Side-chain swaps in a minibinder against an NAD(P)-dependent oxidoreductase

The surface covered by the binder consisted of helices and adjoining loops on an NAD(P)-dependent oxidoreductase from Gammaproteobacteria. All structures and binding outcomes described here were computed, and none was measured.

The target sequence was: DKGSVKFVVYRGPVYNVLSQRVTRMGDTGTGQATKICNQLIVAANSALIAEAVALADRAGVDTTLLAPALAGGFADSKPFQILAPRMATHTFEPVQWKVQTLSKDLNNAVTLANNVNLDIPVAQKALLQLQTHQKNGFAEKDLATMIQVVEQ

The 68-residue minibinder began as: SEEKLREFLKALQRATAFWDMYERAARPIAEADGDDDDEDARMDRSIREFWKPMYEKSLRRMREILAQ

A model of the two together, with the target as the first chain:
Amino acid sequence: DKGSVKFVVYRGPVYNVLSQRVTRMGDTGTGQATKICNQLIVAANSALIAEAVALADRAGVDTTLLAPALAGGFADSKPFQILAPRMATHTFEPVQWKVQTLSKDLNNAVTLANNVNLDIPVAQKALLQLQTHQKNGFAEKDLATMIQVVEQ
Amino acid sequence: SEEKLREFLKALQRATAFWDMYERAARPIAEADGDDDDEDARMDRSIREFWKPMYEKSLRRMREILAQ
Repeated sequence: DKGSVKFVVYRGPVYNVLSQRVTRMGDTGTGQATKICNQLIVAANSALIAEAVALADRAGVDTTLLAPALAGGFADSKPFQILAPRMATHTFEPVQWKVQTLSKDLNNAVTLANNVNLDIPVAQKALLQLQTHQKNGFAEKDLATMIQVVEQ
Repeated sequence: SEEKLREFLKALQRATAFWDMYERAARPIAEADGDDDDEDARMDRSIREFWKPMYEKSLRRMREILAQ
């Protein structure tokens, strides 16, 4: 029975593996959207991380200990581990990520959201901060320089 | 002296924390392909390069306190 075969394929562990494999391999458009979502999270997190480091500094925290203290926890991430230490010590060389690269990537995410009628206000706010920083002469500077926007 | 001990323990805490950050980045990751141009490998190298001098500075501070 053709209906029975479809049901079995959809519900088994083997079906789940095959379905995931086909999805990963089969749609260039969704692969590109996945990359855009990755860059959305990284770029927006850079703005939030800058705020967290600046807040900690103003609160009297030794910000060089912030990444060690949060390592492995819920707030930790690869972007946090790269950016927070660099922000804590104002270490902007060598450049790891350019401001303009993340600004472009986040603009792509906002454009995609507009095309699918989705409101992403957190990303929108982060994009505005990146674009302002870029226009202030930091386009080719390290992404960690975003903390200077918050410290003003 | 009590002040000397306090400063030594502070430097020890910092050195320990900074070395742990270096060690976390130095551990091999199964998904890493070992290529120097790999983005994950580049990020791990950047993290190691940041924390190593921080650790070395804290270690030097500990030695300075012991020499006083």

Each step applied several swaps to the running best, initially this starting design, which could not be placed reliably on the target.

The first step changed arginine 14 to glycine, phenylalanine 18 to asparagine and glutamate 39 to isoleucine. Following these swaps, the binder was predicted to bind more weakly. Its position remained uncertain, so no contacts explained the decline.

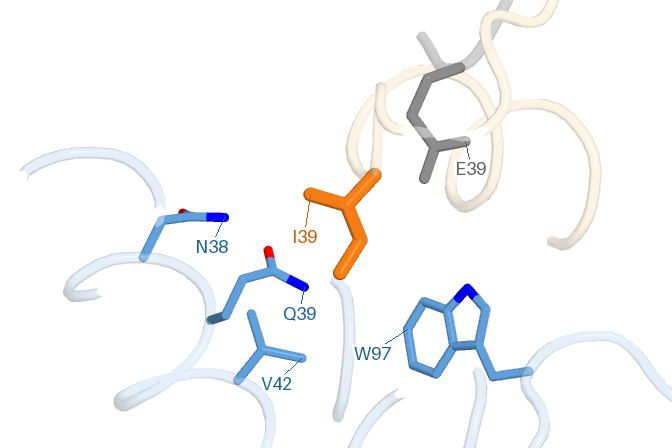
Glutamate 39 (gray) to isoleucine (orange), with the old binder laid onto the new pose and target Asn38, Gln39, Val42 and Trp97 in blue. Here and below, any dashes link polar atoms that lie close in one sampled model; some don't hold up in repeat predictions, and the text doesn't count them.

Step two changed aspartate 33 to serine in the loop and serine 46 to isoleucine in the second helix. Predicted binding went up, and this became the running best. Ile46 rested against target Ile82 and Gln96, while Ser33 made no lasting contact. A new hydrophobic anchor was the likelier cause, although neither swap was tried alone.

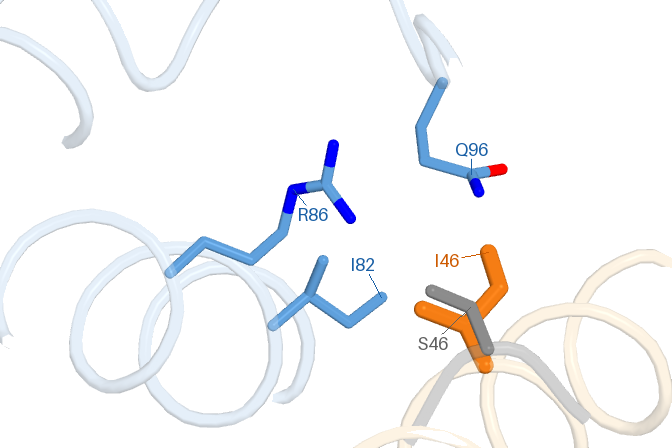
Serine 46 to isoleucine, with target Ile82, Arg86 and Gln96.

Step three changed arginine 14 to histidine and alanine 17 to glutamine in the first helix. Arg14 had formed a salt bridge with target Asp62 and a hydrogen bond to target Thr64, while Ala17 lay against target Pro68. The variant was predicted to be roughly on par with the running best and was not kept. His14 hydrogen-bonded to Asp62, Gln17 retained Pro68, and both reached target Leu65, perhaps offsetting the lost salt bridge.

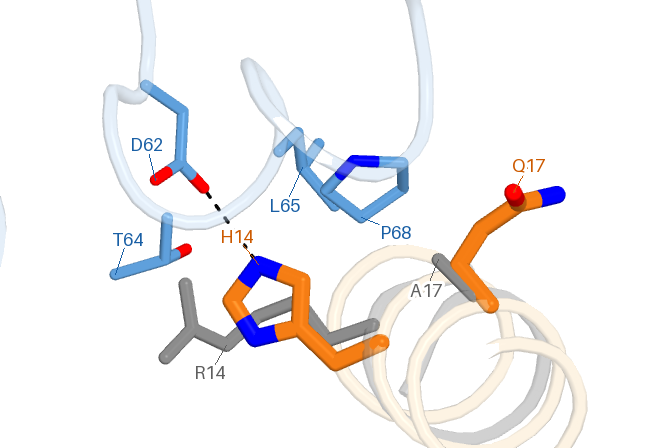
Arginine 14 to histidine and alanine 17 to glutamine, with target Asp62, Thr64, Leu65 and Pro68.

Step four changed phenylalanine 18 to aspartate and arginine 24 to leucine, at first-helix positions touching target Thr64 and Ala71, respectively. With these in place, the binder was predicted to fall far below the running best and had no dependable placement. Exchanging an aromatic ring for a charge may have spoiled the packing.

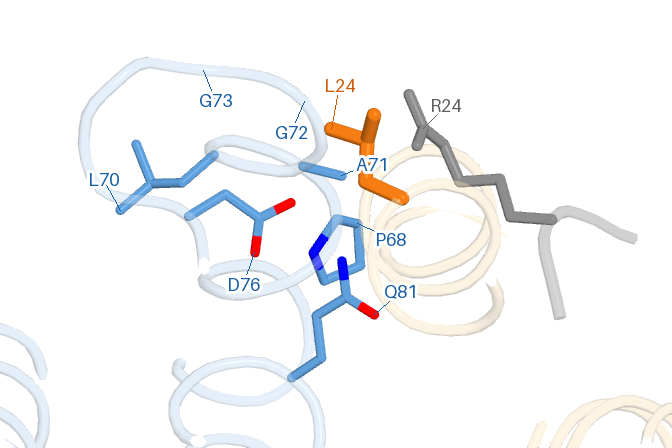
Arginine 24 to leucine, overlaid on the earlier pose, with target Ala71, Gly72 and Asp76.

Step five changed alanine 17 to phenylalanine, methionine 21 to tryptophan and aspartate 44 to glutamine. Ala17 and Met21 had shared target Pro68, Met21 also met target Ala71, and Asp44 formed a salt bridge with target Lys78. Against the running best, these swaps were predicted to leave a much poorer binder. The two large rings may have crowded the interface, and neutral glutamine could not preserve the charge pair.

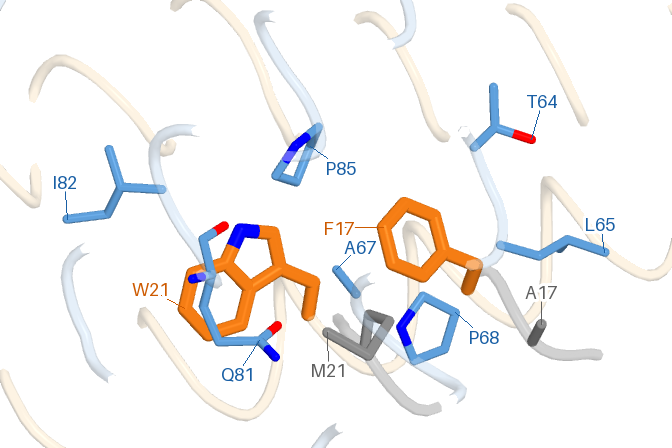
Methionine 21 to tryptophan and alanine 17 to phenylalanine, with target Leu65, Pro68 and Gln81.

Step six changed glutamine 13 to asparagine, methionine 21 to phenylalanine and methionine 54 to leucine. On the target, Gln13 had grazed Leu65, Met21 covered Pro68 and Ala71, and Met54 met Thr64. Following these swaps, modelled binding was far weaker. No reliable complex emerged, possibly because rigid or branched side chains fitted less well than flexible methionine.

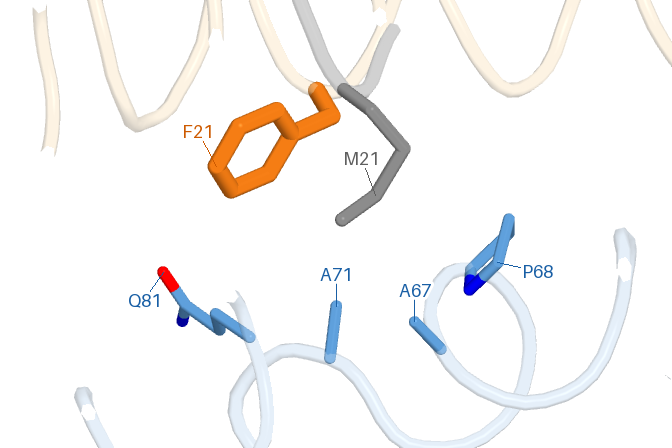
Methionine 21 to phenylalanine, overlaid on the earlier pose, with target Pro68, Ala71 and Gln81.

Step seven changed methionine 21 to leucine, arginine 42 to glutamate and methionine 43 to isoleucine. In the second helix, Arg42 had hydrogen-bonded to target Gln96, and Met43 lay against target Lys78 and Ile82. Predicted binding went down sharply. Both methionine replacements were hydrophobic, suggesting that shape mattered, though the charge reversal could equally have been responsible.

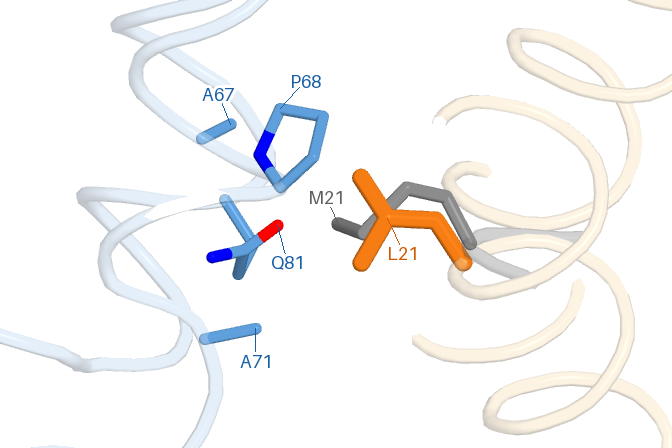
Methionine 21 to leucine, with target Ala67, Pro68, Ala71 and Gln81.

Step eight changed phenylalanine 18 to leucine, alanine 32 to serine and aspartate 35 to leucine. Phe18 had touched target Thr64, whereas the two loop residues had no regular partner. The prediction was for a much poorer binder than the running best. Losing the ring was a plausible cause, although an effect on the loop remained possible.

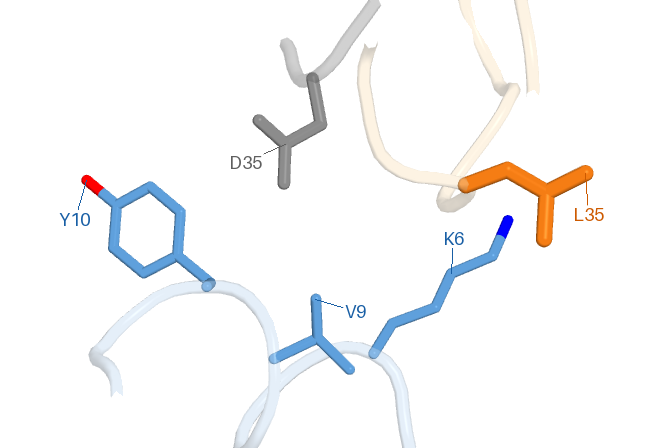
Aspartate 35 to leucine, overlaid on the earlier pose, with target Lys6, Val9 and Tyr10.

Step nine changed aspartate 35 to glutamate, aspartate 40 to asparagine and methionine 43 to glutamine. Asp40 had brushed target Lys78, and Met43 leaned on both that lysine and target Ile82. With these in place, the modelled binder greatly underperformed the running best. A polar amide probably suited this hydrophobic patch less well than methionine.

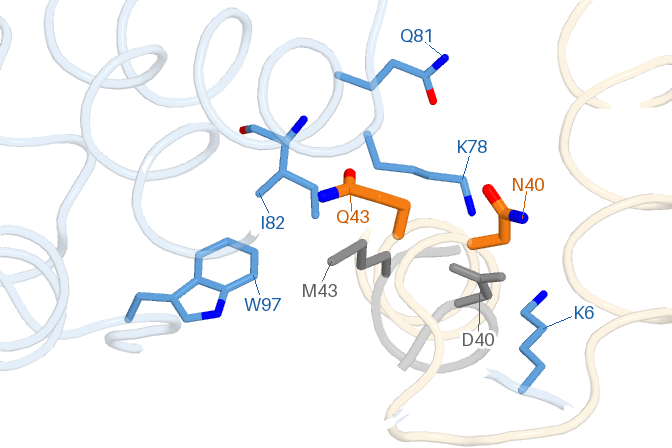
Methionine 43 to glutamine and aspartate 40 to asparagine, overlaid on the earlier pose, with target Lys78 and Ile82.

Step ten changed phenylalanine 18 to leucine, glutamate 39 to arginine and aspartate 44 to glutamate. The old residues had, respectively, touched Thr64, skimmed Trp97 and paired with Lys78 on the target. Against the running best, the result was predicted to be a far poorer binder. Suspicion again fell on Leu18, but the reversed charge or longer acid could have contributed.

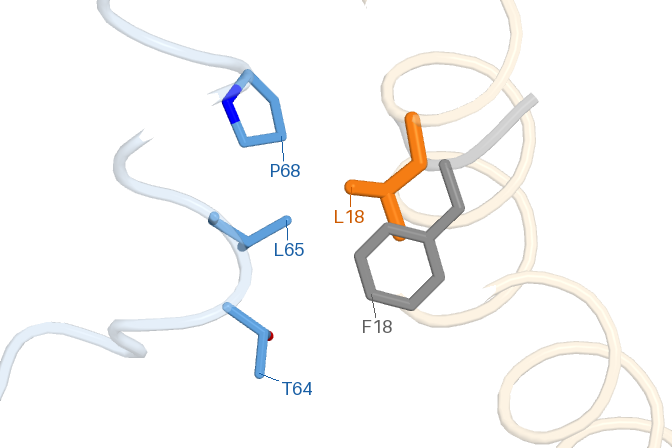
Phenylalanine 18 to leucine, overlaid on the earlier pose, with target Thr64, Leu65 and Pro68.

Step eleven changed glutamine 13 to arginine, tryptophan 51 to tyrosine and isoleucine 65 to valine. Gln13 had grazed target Leu65, Trp51 in the second helix spanned target Pro68 and Pro85, and binder Ile65 had no stable contact. Following these swaps, the design was predicted to bind more strongly and became the running best. Arg13 still only grazed Leu65, Tyr51 kept just Pro85, and Val65 stayed unengaged. Binder Arg24 and Met54 lost their packing against target Ala71 and Thr64, so the contacts did not explain the gain.

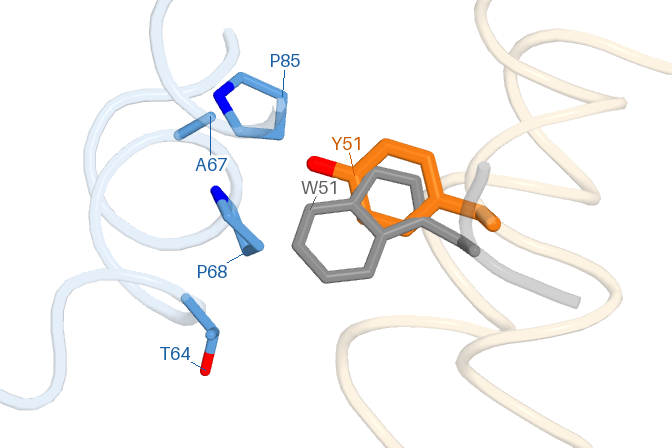
Tryptophan 51 to tyrosine, with target Thr64, Ala67, Pro68 and Pro85.

Step twelve changed arginine 14 to lysine, phenylalanine 18 to methionine and glutamate 31 to methionine. Arg14 had engaged target Asp62 and Thr64, Phe18 shared that threonine, and Glu31 had no consistent partner. Computed binding dropped steeply. Lysine kept the charge, so arginine's hydrogen-bonding geometry or the neighbouring ring may have been what was missed.

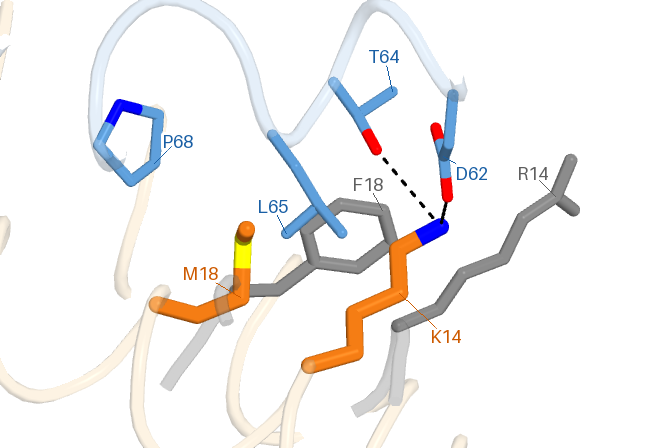
Arginine 14 to lysine and phenylalanine 18 to methionine, with target Asp62, Thr64 and Leu65.

Step thirteen changed arginine 13 to valine, arginine 14 to valine and aspartate 40 to glutamate. Arg13 and Asp40 had lightly touched target Leu65 and Lys78, while Arg14 paired with target Asp62. The variant was expected to bind far worse than the running best. Valine could not maintain that salt bridge, a likely part of the cost.

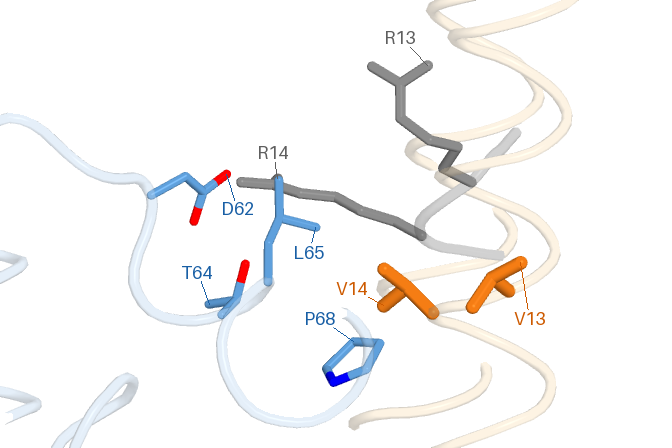
Arginines 13 and 14 to valine, with target Asp62, Thr64 and Leu65.

Step fourteen changed arginine 14 to serine, alanine 17 to proline and glutamate 31 to asparagine, replacing partners of target Asp62, Thr64 and Pro68. With these in place, the binder was predicted to trail the running best by a wide margin. Serine was probably too short to reach Asp62, and proline may have distorted the first helix.

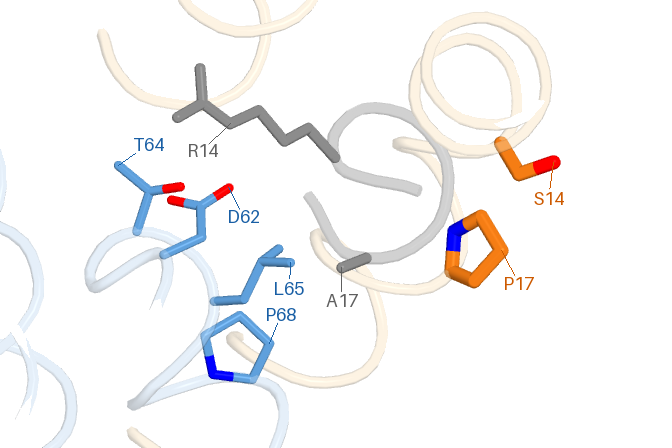
Arginine 14 to serine and alanine 17 to proline, overlaid on the earlier pose, with target Asp62, Thr64 and Pro68.

Step fifteen changed alanine 30 to leucine, arginine 42 to lysine and methionine 54 to leucine. Ala30 had no persistent contact, Arg42 hydrogen-bonded to the backbone of target Gln96, and Met54 now rested on target Thr89. Against the running best, the swaps were predicted to leave a much weaker binder. Its placement was uncertain, but even the two conservative replacements may have upset the reach or shape of those contacts.

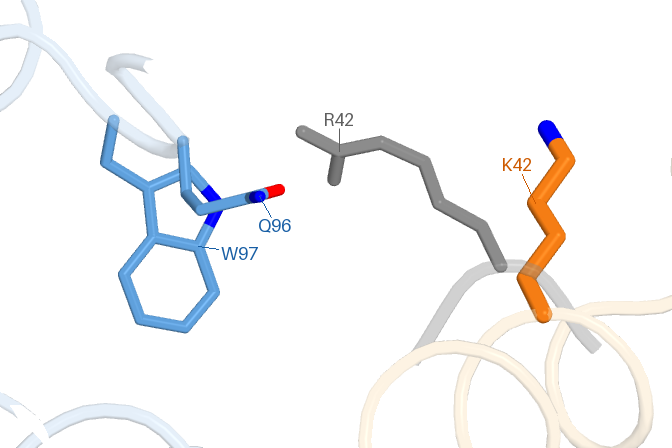
Arginine 42 to lysine, with target Gln96 and Trp97.

Step sixteen changed arginine 24 to isoleucine, isoleucine 47 to valine and phenylalanine 50 to glutamate. On the target, Arg24 had skimmed Ala71 and Gly72, Ile47 met Ile82, and Phe50 covered Pro85, Arg86 and Thr91. Following these swaps, predicted binding was far weaker. Shortening Ile47 or placing a charge near Pro85 may have loosened the second helix's hold.

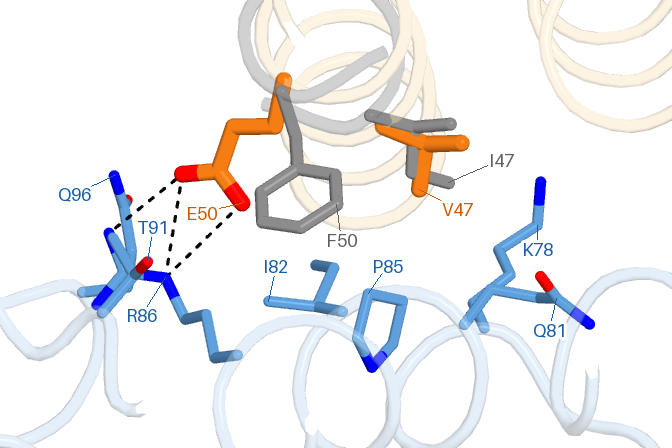
Phenylalanine 50 to glutamate and isoleucine 47 to valine, with target Ile82, Pro85, Arg86 and Thr91.

Step seventeen changed proline 28 to alanine, glycine 34 to aspartate and phenylalanine 50 to glycine. Only Phe50 had steadily touched the target, around Pro85; Pro28 lay in the first helix and Gly34 in the loop. Predicted binding went up greatly, giving a new running best. None of the new residues held a lasting contact, but binder Phe18 gained target Leu65 and Pro68, and binder Met21 gained target Gln81. Removing the ring may have let the binder settle differently, or removing proline may have steadied the helix; the effects were not separated.

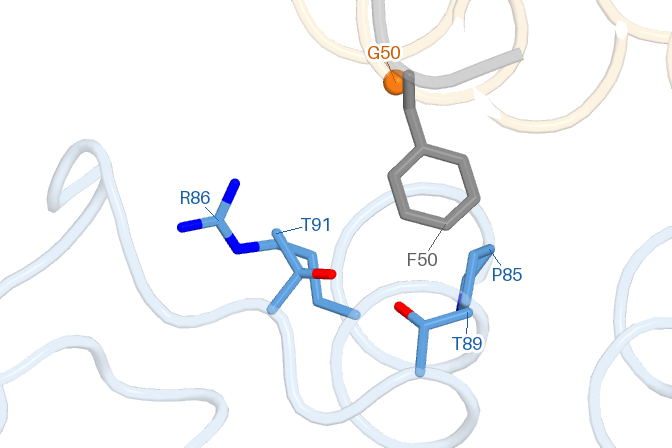
Phenylalanine 50 to glycine, with target Pro85, Arg86, Thr89 and Thr91.

This design was the best overall, carrying the swaps from steps two, eleven and seventeen. It had a confidently modelled interface and was predicted to bind far better than the start.

Its sequence was: SEEKLREFLKALRRATAFWDMYERAARAIAEASDDDDDEDARMDRIIREGYKPMYEKSLRRMREVLAQ

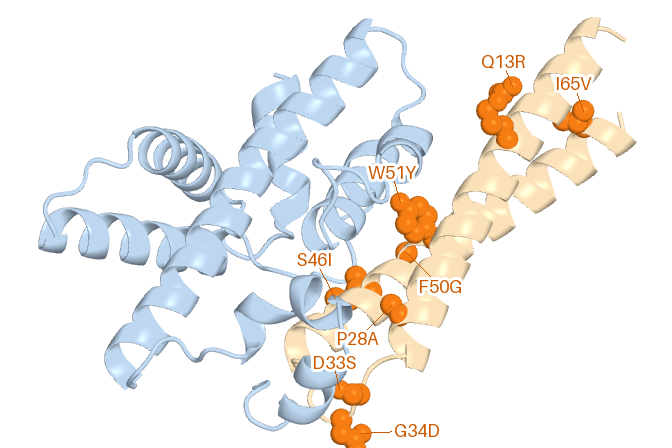
The whole final complex, with the target pale blue, the binder pale orange and side chains that differ from the start as orange spheres.

On the binder's first helix, the predictions favored a hydrogen-bond donor at position 14 facing target Asp62, with arginine retained and histidine tolerated. Alongside it, Arg13, Ala17, aromatic Phe18 and flexible Met21 covered the target patch around Leu65 and Pro68. On the second helix, they favored hydrophobic Met43, Ile46 and Ile47 around target Ile82, and Tyr51 and Met54 against target Pro85, with the tyrosine also hydrogen-bonding to target Gln81. Salt bridges from Arg24 to target Asp76 and from Asp44 to target Lys78 completed the interface, while position 50 needed no side chain. Although swaps always came in groups, the predictions argued against replacing the interface methionines, removing the ring at 18, putting proline in the first helix, or assuming that a similar charge would preserve a polar contact.